Researcher: The target is the chemotaxis protein CheW from Desulfatirhabdium butyrativorans: MDVLTFQVGGEWYGLDAGIVHRVVEEYAVYPVPMMPMFYKGLLFYRGDLYDVIDLGVLLGSKPATGSRLMLFRWRHHAMAFLADVIGSIRLLEDRSKDRIVLETGEIVRILPMERWIERILNNGHGSGEIQADLPAGIG

The starting binder is: MLTEKQKIHLVKVMLAEVFGYGVPGLMSDEDFKKGLKKVKNMSKEELLEYFKPFEELLGEAYEEIIDFLIEMIDKNVRR

In silico complex, binder last:
């Protein structure tokens, strides 16, 4: 498996490079008002509308400092990740492993996209919390 | 020219503000309907004022997207 490496908050992560169909450096992200801070905005790219996520903010760190976006699709939804650094592609020969050790001794943690999506939903999803007997509703 | 898919996504972006929904493209059909229900009783004038911060994003398409929102309310909340 080819793994695209990237850094957020001083930690290295990896995604299956096969789901990242593009890395772009020249783009315009349109800010959207009143969204969670990790939602950077909208990107129009080759006929698709991408939701752009700031991984620095998502992980509870500082806003990501990088300029490149990793473009991918999750279950028909076009999405993009902004990180601090986009690294090289690395070969993971044993797909049962969840990490790669770099020449520097640093560890790349390979997380499936489901784990990133779960984190996004847990930090920005409020509609499933409404119950009729709550005193103030969503407040 | 906006496609229907793009208009649906843009309506989800506006409704995400109503819910605090973090990624509009991941909004389920159920949550989409809940969002529509929260604004279903607003007139076009009220919707235009409520979503006014989105006018800068949408430019000339703003009224078109508000009209599309009203269409989605009519199709999804009353049936």
């Amino acid at each position: 498996m080819d793994v695209l490496t990237f850094q957020v908050g001083g930690e290295w992560y990896g995604l299956d490079a096969g789901i990242v169909h593009r890395v772009v450096e020249e783009y315009a992200v349109y800010p959207v008002p009143m969204m969670p801070m990790f939602y950077k905005g909208l990107l129009f790219y080759r006929g698709d509308l991408y939701d752009v996520i700031d991984l620095g903010v998502l992980l509870g760190s500082k806003p990501a400092t990088g300029s490149r976006l990793m473009l991918f699709r999750w279950r028909h939804h076009a999405m993009a990740f902004l990180a601090d650094v986009i690294g090289s592609i690395r070969l993971l020969e044993d797909r049962s492993k969840d990490r790669i050790v770099l020449e520097t001794g640093e560890i790349v943690r390979i997380l499936p996209m489901e784990r990133w999506i779960e984190r996004i939903l847990n930090n920005g999803h409020g509609s499933g919390e409404i119950q009729a007997d709550l005193p103030a509703g969503i407040g | 020219m906006l496609t229907e898919k793009q208009k649906i996504h843009l309506v989800k972006v506006m409704l995400a503000e109503v819910f605090g929904y973090g990624v509009p493209g991941l909004m389920s059909d159920e949550d989409f309907k809940k969002g529509l229900k929260k604004v279903k009783n607003m007139s076009k004038e009220e919707l235009l004022e409520y979503f006014k911060p989105f006018e800068e994003l949408l430019g000339e398409a703003y009224e078109e997207i508000i009209d599309f929102l009203i269409e989605m309310i009519d199709k999804n909340v009353r049936r």

Modeller: Nothing here is measured; every structure and every effect on binding is a computed prediction.

Researcher: Tell me if the binder mutation A61L compromises binding.

Modeller: No, predicted binding is intact. Neither alanine nor leucine at this fourth-helix position keeps contact with the target. The starting binder remains the parent, the design we build on.

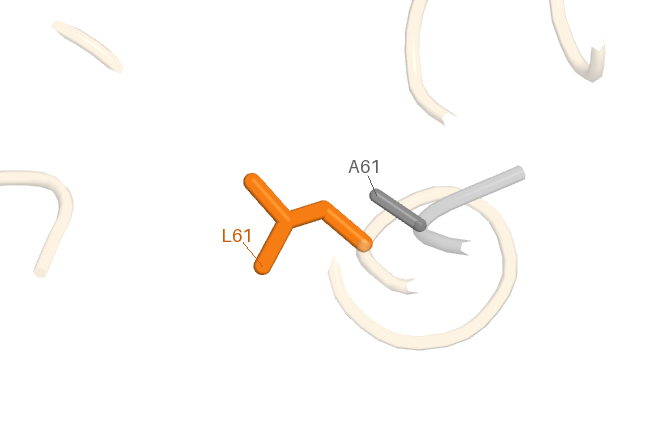
A61L, with no target residue near enough to draw; close-ups show old side chains in gray, new ones in orange and target residues in blue. Only one of the repeated predictions is pictured each time, with dashes for its possible hydrogen bonds; the text counts only contacts that most of the models share.

Researcher: Claim: a design with Y21F, S28T and K34E binds about as well as the parent. True or false?

Modeller: True, as modelled, so the parent stays. The binder's loop residue Tyr21 has a backbone hydrogen bond to target Gly124 and rests against His125, whereas phenylalanine only grazes the target. Binder Leu26 also loses target His77. Positions 28 and 34 make no lasting contact.

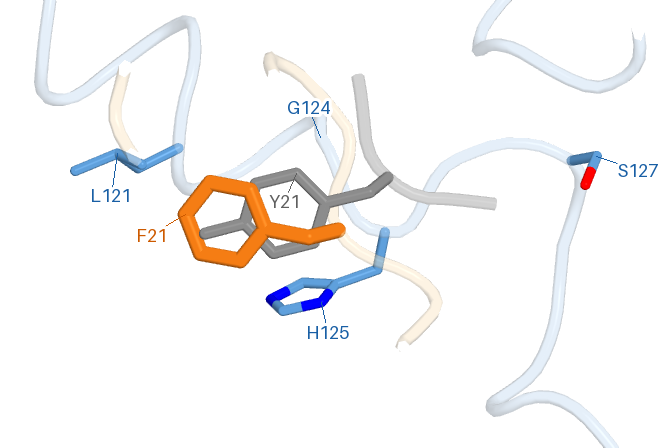
Y21F beside target Leu121, Gly124 and His125.

Researcher: Is a design with G20E, P24A and D31E likely to gain or lose affinity?

Modeller: Likely to lose it, with no reliable pose predicted. In the parent's loop, Gly20 skims the target and Pro24 lies against target Met35 and Tyr39, while binder Asp31 hydrogen-bonds to target His125. Any of the mutations could be responsible.

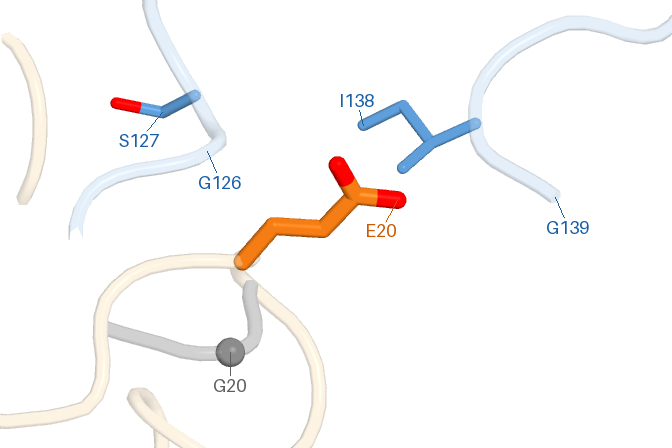
G20E, overlaid on the parent's pose, near target Gly126, Ser127 and Ile138.

Researcher: What do L10Y, Y21F and P24R together do to affinity?

Modeller: They sharply reduce predicted affinity and leave the pose uncertain. Binder Leu10 and Pro24 normally meet target Leu49, Met35 and Tyr39. Larger, more polar replacements may fit these greasy surfaces poorly, though their effects can't be separated from Y21F.

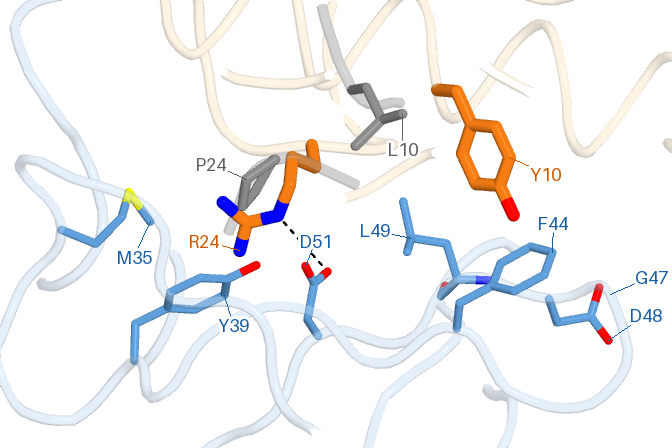
P24R and L10Y with target Met35, Tyr39, Leu49 and Asp51.

Researcher: In what direction, if any, would A16L move binding?

Modeller: Predicted binding stays put, and so does the parent. Alanine and leucine both touch target Met35 from the first helix. The binder's loop gains contact with target Phe38, Tyr39 and Gly124 but loses His77, for no net benefit.

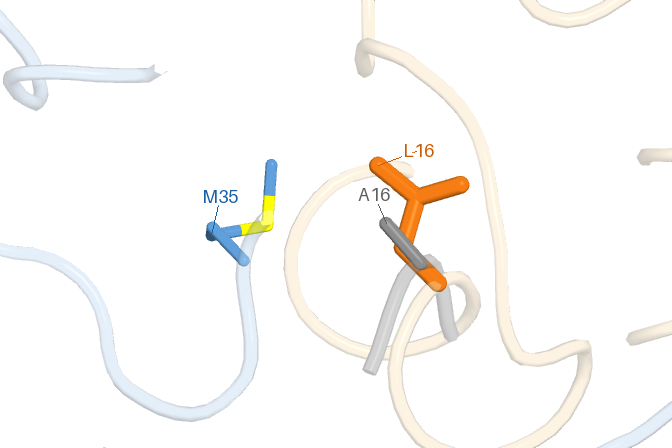
A16L against target Met35.

Researcher: Tell me if combining K5Y, V23M and G25K compromises binding.

Modeller: Yes, severely in the prediction, which finds no dependable pose. The parent's Lys5 is peripheral, but its Val23 nestles against target Asp51, Met79 and Ile120, and its Gly25 backbone hydrogen-bonds to target Asp51 and His77. Longer side chains might crowd this loop.

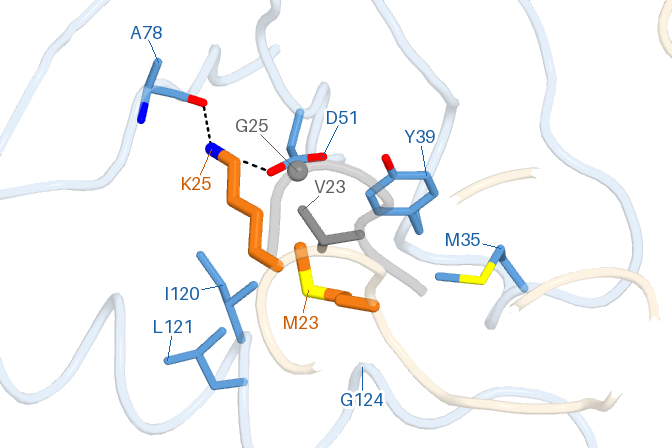
V23M and G25K near target Tyr39, Asp51 and Ile120.

Researcher: Claim: the L26D design and the parent bind about equally.

Modeller: False; it is predicted to bind worse, without a settled pose. Binder Leu26 sits against target His77, Met79 and Ile117. Aspartate probably suffers by bringing charge to a largely hydrophobic patch.

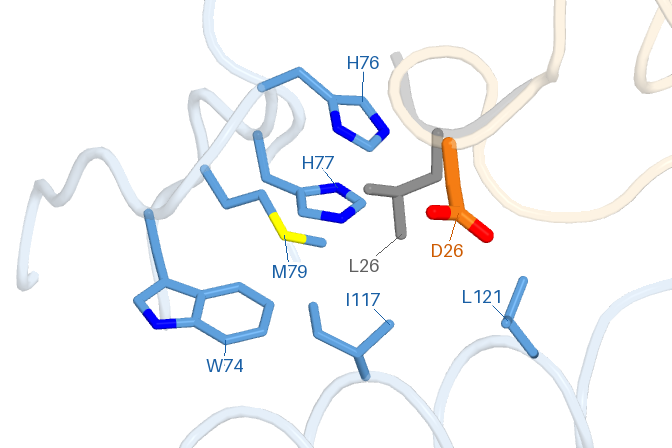
L26D facing target His77, Met79 and Ile117.

Researcher: Is R78K likely to gain or lose affinity?

Modeller: Neither; computed affinity holds, and the parent is unchanged. The mutation preserves a positive charge on the binder's tail, which has no steady target contact at this position.

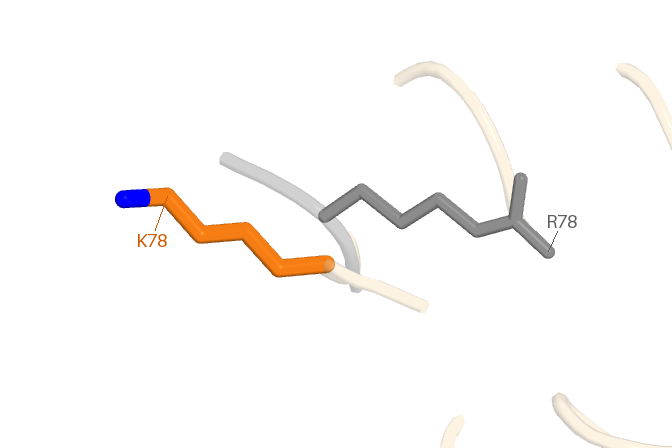
R78K, with no target residue close enough to show.

Researcher: What does Q6N do to affinity?

Modeller: It raises predicted affinity. Gln6, in the binder's first helix, only brushes target Phe44, Gly47 and Leu49. Asparagine hydrogen-bonds to the Gly47 backbone and packs against Leu49, so the shorter reach seems to place its amide better. This design becomes the parent.

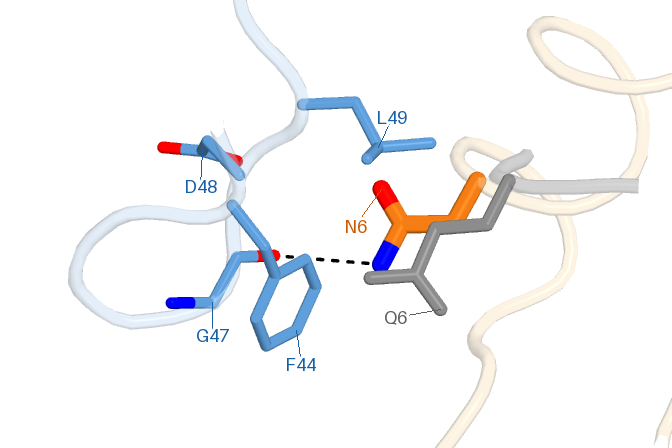
Q6N beside target Phe44, Gly47 and Leu49.

Researcher: Which way, if any, would L26A move binding?

Modeller: Downward, in the model. In this parent, Leu26 covers target Met79, Ile117 and Leu121. Alanine reaches only His77, and binder Val23 loses target Ile53. Taken with L26D, this suggests the patch needs hydrophobic bulk.

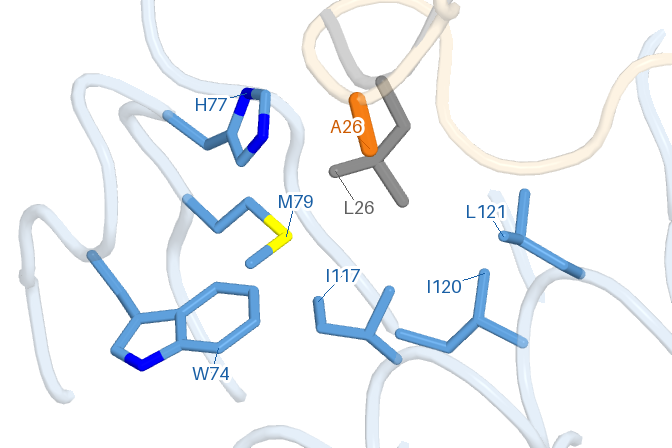
L26A with target His77, Met79, Ile117 and Leu121.

Researcher: Tell me if N6L compromises binding.

Modeller: Yes, predicted binding falls steeply. Leucine is about asparagine's size, but its side chain cannot hydrogen-bond to target Gly47, and it hardly meets Leu49. A new contact between binder Tyr50 and target Pro135 doesn't compensate.

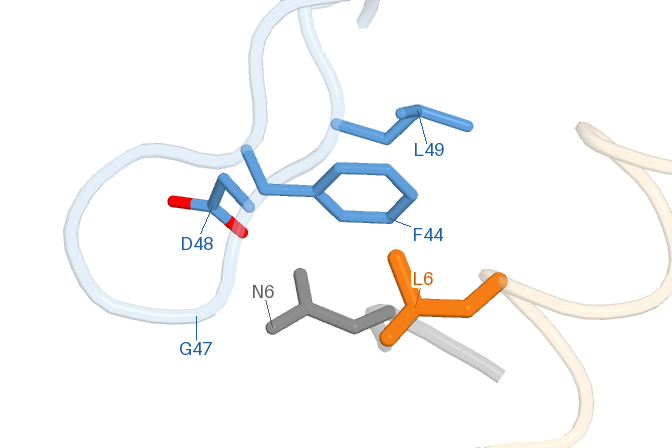
N6L near target Gly47 and Leu49.

Researcher: Claim: the N6Y design binds about as well as the parent.

Modeller: False; it is expected to bind worse. Tyrosine keeps contact with target Gly47 and Leu49, adds Phe44 and Asp48, and hydrogen-bonds to the Gly47 and Asp48 backbones. Those contacts don't explain the decline, although a compact polar residue may simply fit best.

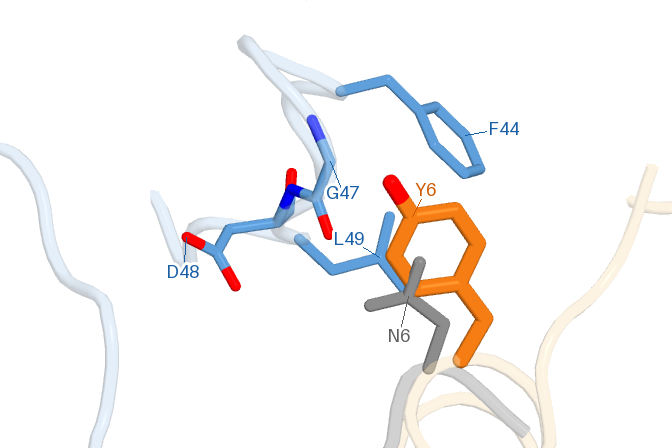
N6Y alongside target Phe44, Gly47, Asp48 and Leu49.

Researcher: Is V18E likely to gain or lose affinity?

Modeller: Likely to gain, and by a large predicted margin. Neither valine nor glutamate at this first-helix position holds a target contact, so the interface offers no explanation. The new parent carries Q6N and V18E.

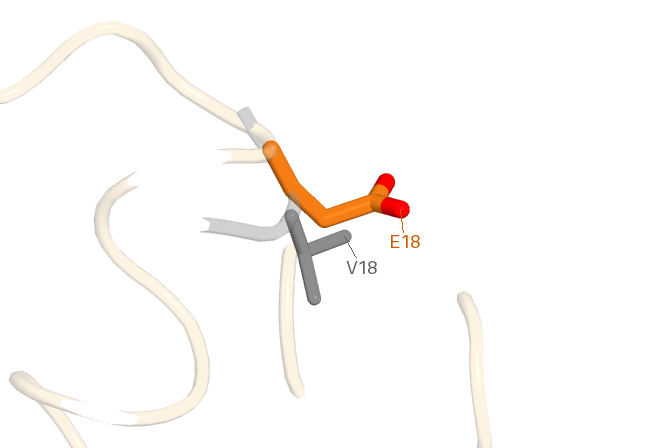
V18E, with no target residue within drawing range.

Researcher: What does E17G do to affinity?

Modeller: It leaves predicted affinity about the same. Binder Glu17 leans on target Met34, while glycine scarcely reaches Met34 or Met35. That side chain appears dispensable, but we keep the parent.

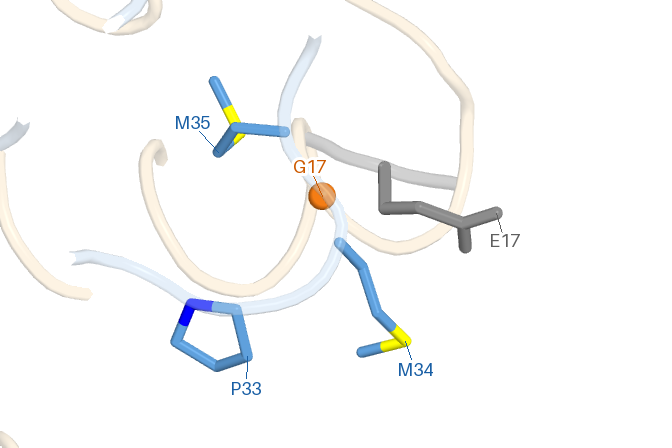
E17G next to target Pro33, Met34 and Met35.

Researcher: In what direction would H9Y, V23P and L57F together move binding?

Modeller: Far downward, by prediction. Like binder His9, tyrosine contacts target Leu49 and hydrogen-bonds to Asp51, and it adds Leu42. Proline at 23 trades target Met79 for Phe38 and Tyr39. Phenylalanine at 57 settles onto target Tyr30 and Leu42, which leucine only skims. The contacts reveal no clear culprit, though proline could distort the loop.

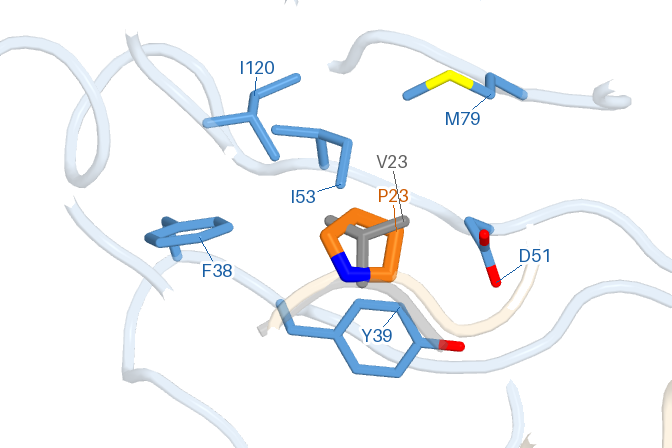
V23P among target Phe38, Tyr39, Asp51, Ile53, Met79 and Ile120.

Researcher: Tell me if P24A alone compromises binding.

Modeller: Yes, the predicted loss is large. Binder Pro24 packs against target Met35 and Tyr39, which alanine barely reaches. The ring probably both fills that space and stiffens the loop. This may also contribute to the earlier losses in designs that replaced it.

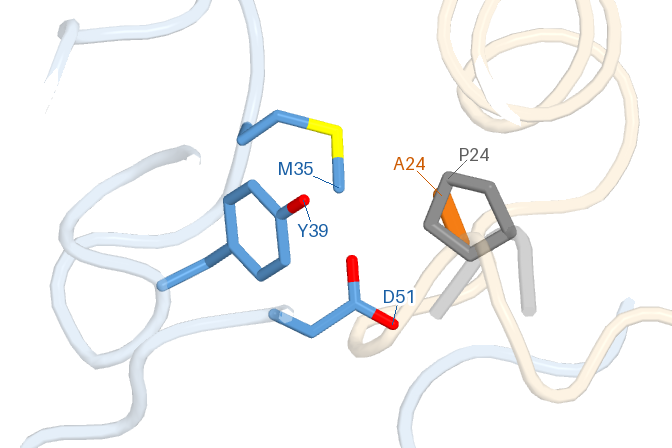
P24A by target Met35, Tyr39 and Asp51.

Researcher: Claim: a design with H9K, M14F and Y21F roughly matches the parent.

Modeller: False; modelled binding is far worse. Replacing binder His9, lysine keeps target Leu49, forms a salt bridge with Asp51 and hydrogen-bonds to the Leu49 and Ala78 backbones. Position 14 stays out of contact, binder Phe21 finds target Ile130, and binder Val23 loses target Ile53. The drop can't be assigned to one mutation, and attractive new bonds don't prevent it.

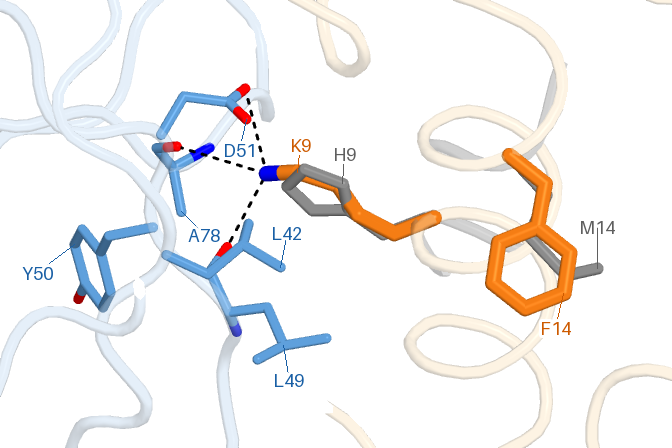
H9K and M14F with target Leu49, Asp51 and Ala78.

Researcher: Is a design with E17G, K34E and N76Y likely to gain or lose affinity?

Modeller: A large gain is predicted. Binder positions 34 and 76 make no steady contact before or after. Gly17 largely lets go of target Met34, which binder Glu18 now touches. Binder Val23 adds target Phe38 and Tyr39, while binder Leu26 loses His77. E17G alone changed little, so the benefit presumably needs one or both of the others. All three pass into the parent.

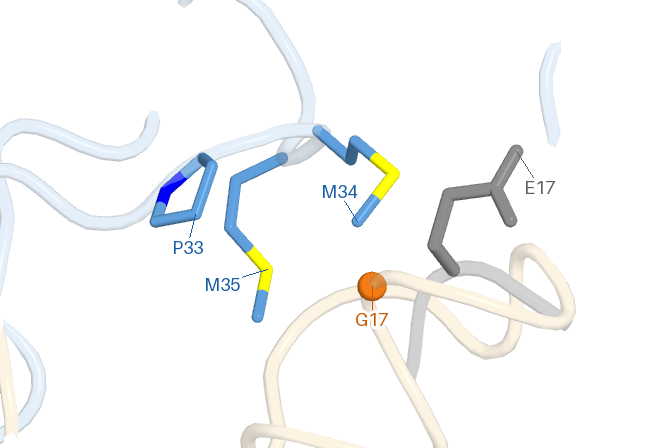
E17G near target Pro33, Met34 and Met35.

Researcher: What does Y21S do to affinity?

Modeller: It lowers computed affinity. Binder Tyr21 makes a backbone hydrogen bond to target His125, whereas serine just brushes Gly124, and binder Leu26 loses target Ile120. Since phenylalanine was tolerated in one earlier combination, an aromatic ring may help position the loop.

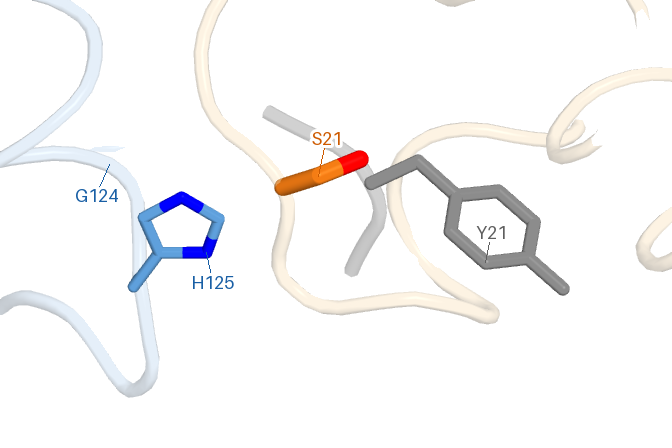
Y21S beside target Gly124 and His125.

Researcher: Which design is best overall?

Modeller: The one carrying Q6N, E17G, V18E, K34E and N76Y, predicted to bind far better than the start, with a confidently modelled interface: MLTEKNKIHLVKVMLAGEFGYGVPGLMSDEDFKEGLKKVKNMSKEELLEYFKPFEELLGEAYEEIIDFLIEMIDKYVRR

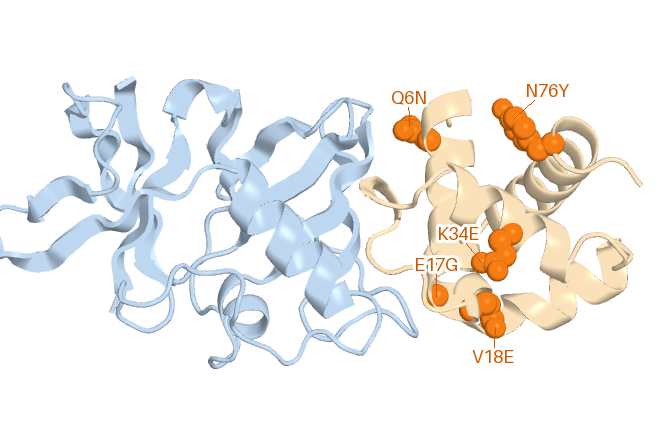
The final complex, with the target pale blue, the binder pale orange and side chains that differ from the start as orange spheres.

Researcher: What does this target want from a binder?

Modeller: The predictions favor hydrophobic packing supported by well-placed hydrogen bonds. In the binder's first helix, small, polar Asn6 bonds to the target's Gly47 backbone and His9 to Asp51, while Leu10, Val13 and Ala16 cover target Leu49, Val32, Leu42 and Met35. The third helix adds Pro53, Phe54 and Leu57 around target Val32 to Met34 and Leu42.

In the binder's loop, they favor aromatic Tyr21 by target His125, rigid Pro24 on Met35 and Tyr39, and bulky, nonpolar Leu26 on Met79, Ile117, Ile120 and Leu121. Binder Val23 and Gly25, both contacting target Asp51, look worth keeping, though they were changed only in combinations. Glu18 and the combined Gly17, Glu34 and Tyr76 are favored for reasons the contacts leave unclear.

The predictions disfavor leucine or tyrosine at binder position 6, shrinking Tyr21, Pro24 or Leu26, and a negative charge at 26. Extra contacts alone are no assurance of better predicted binding.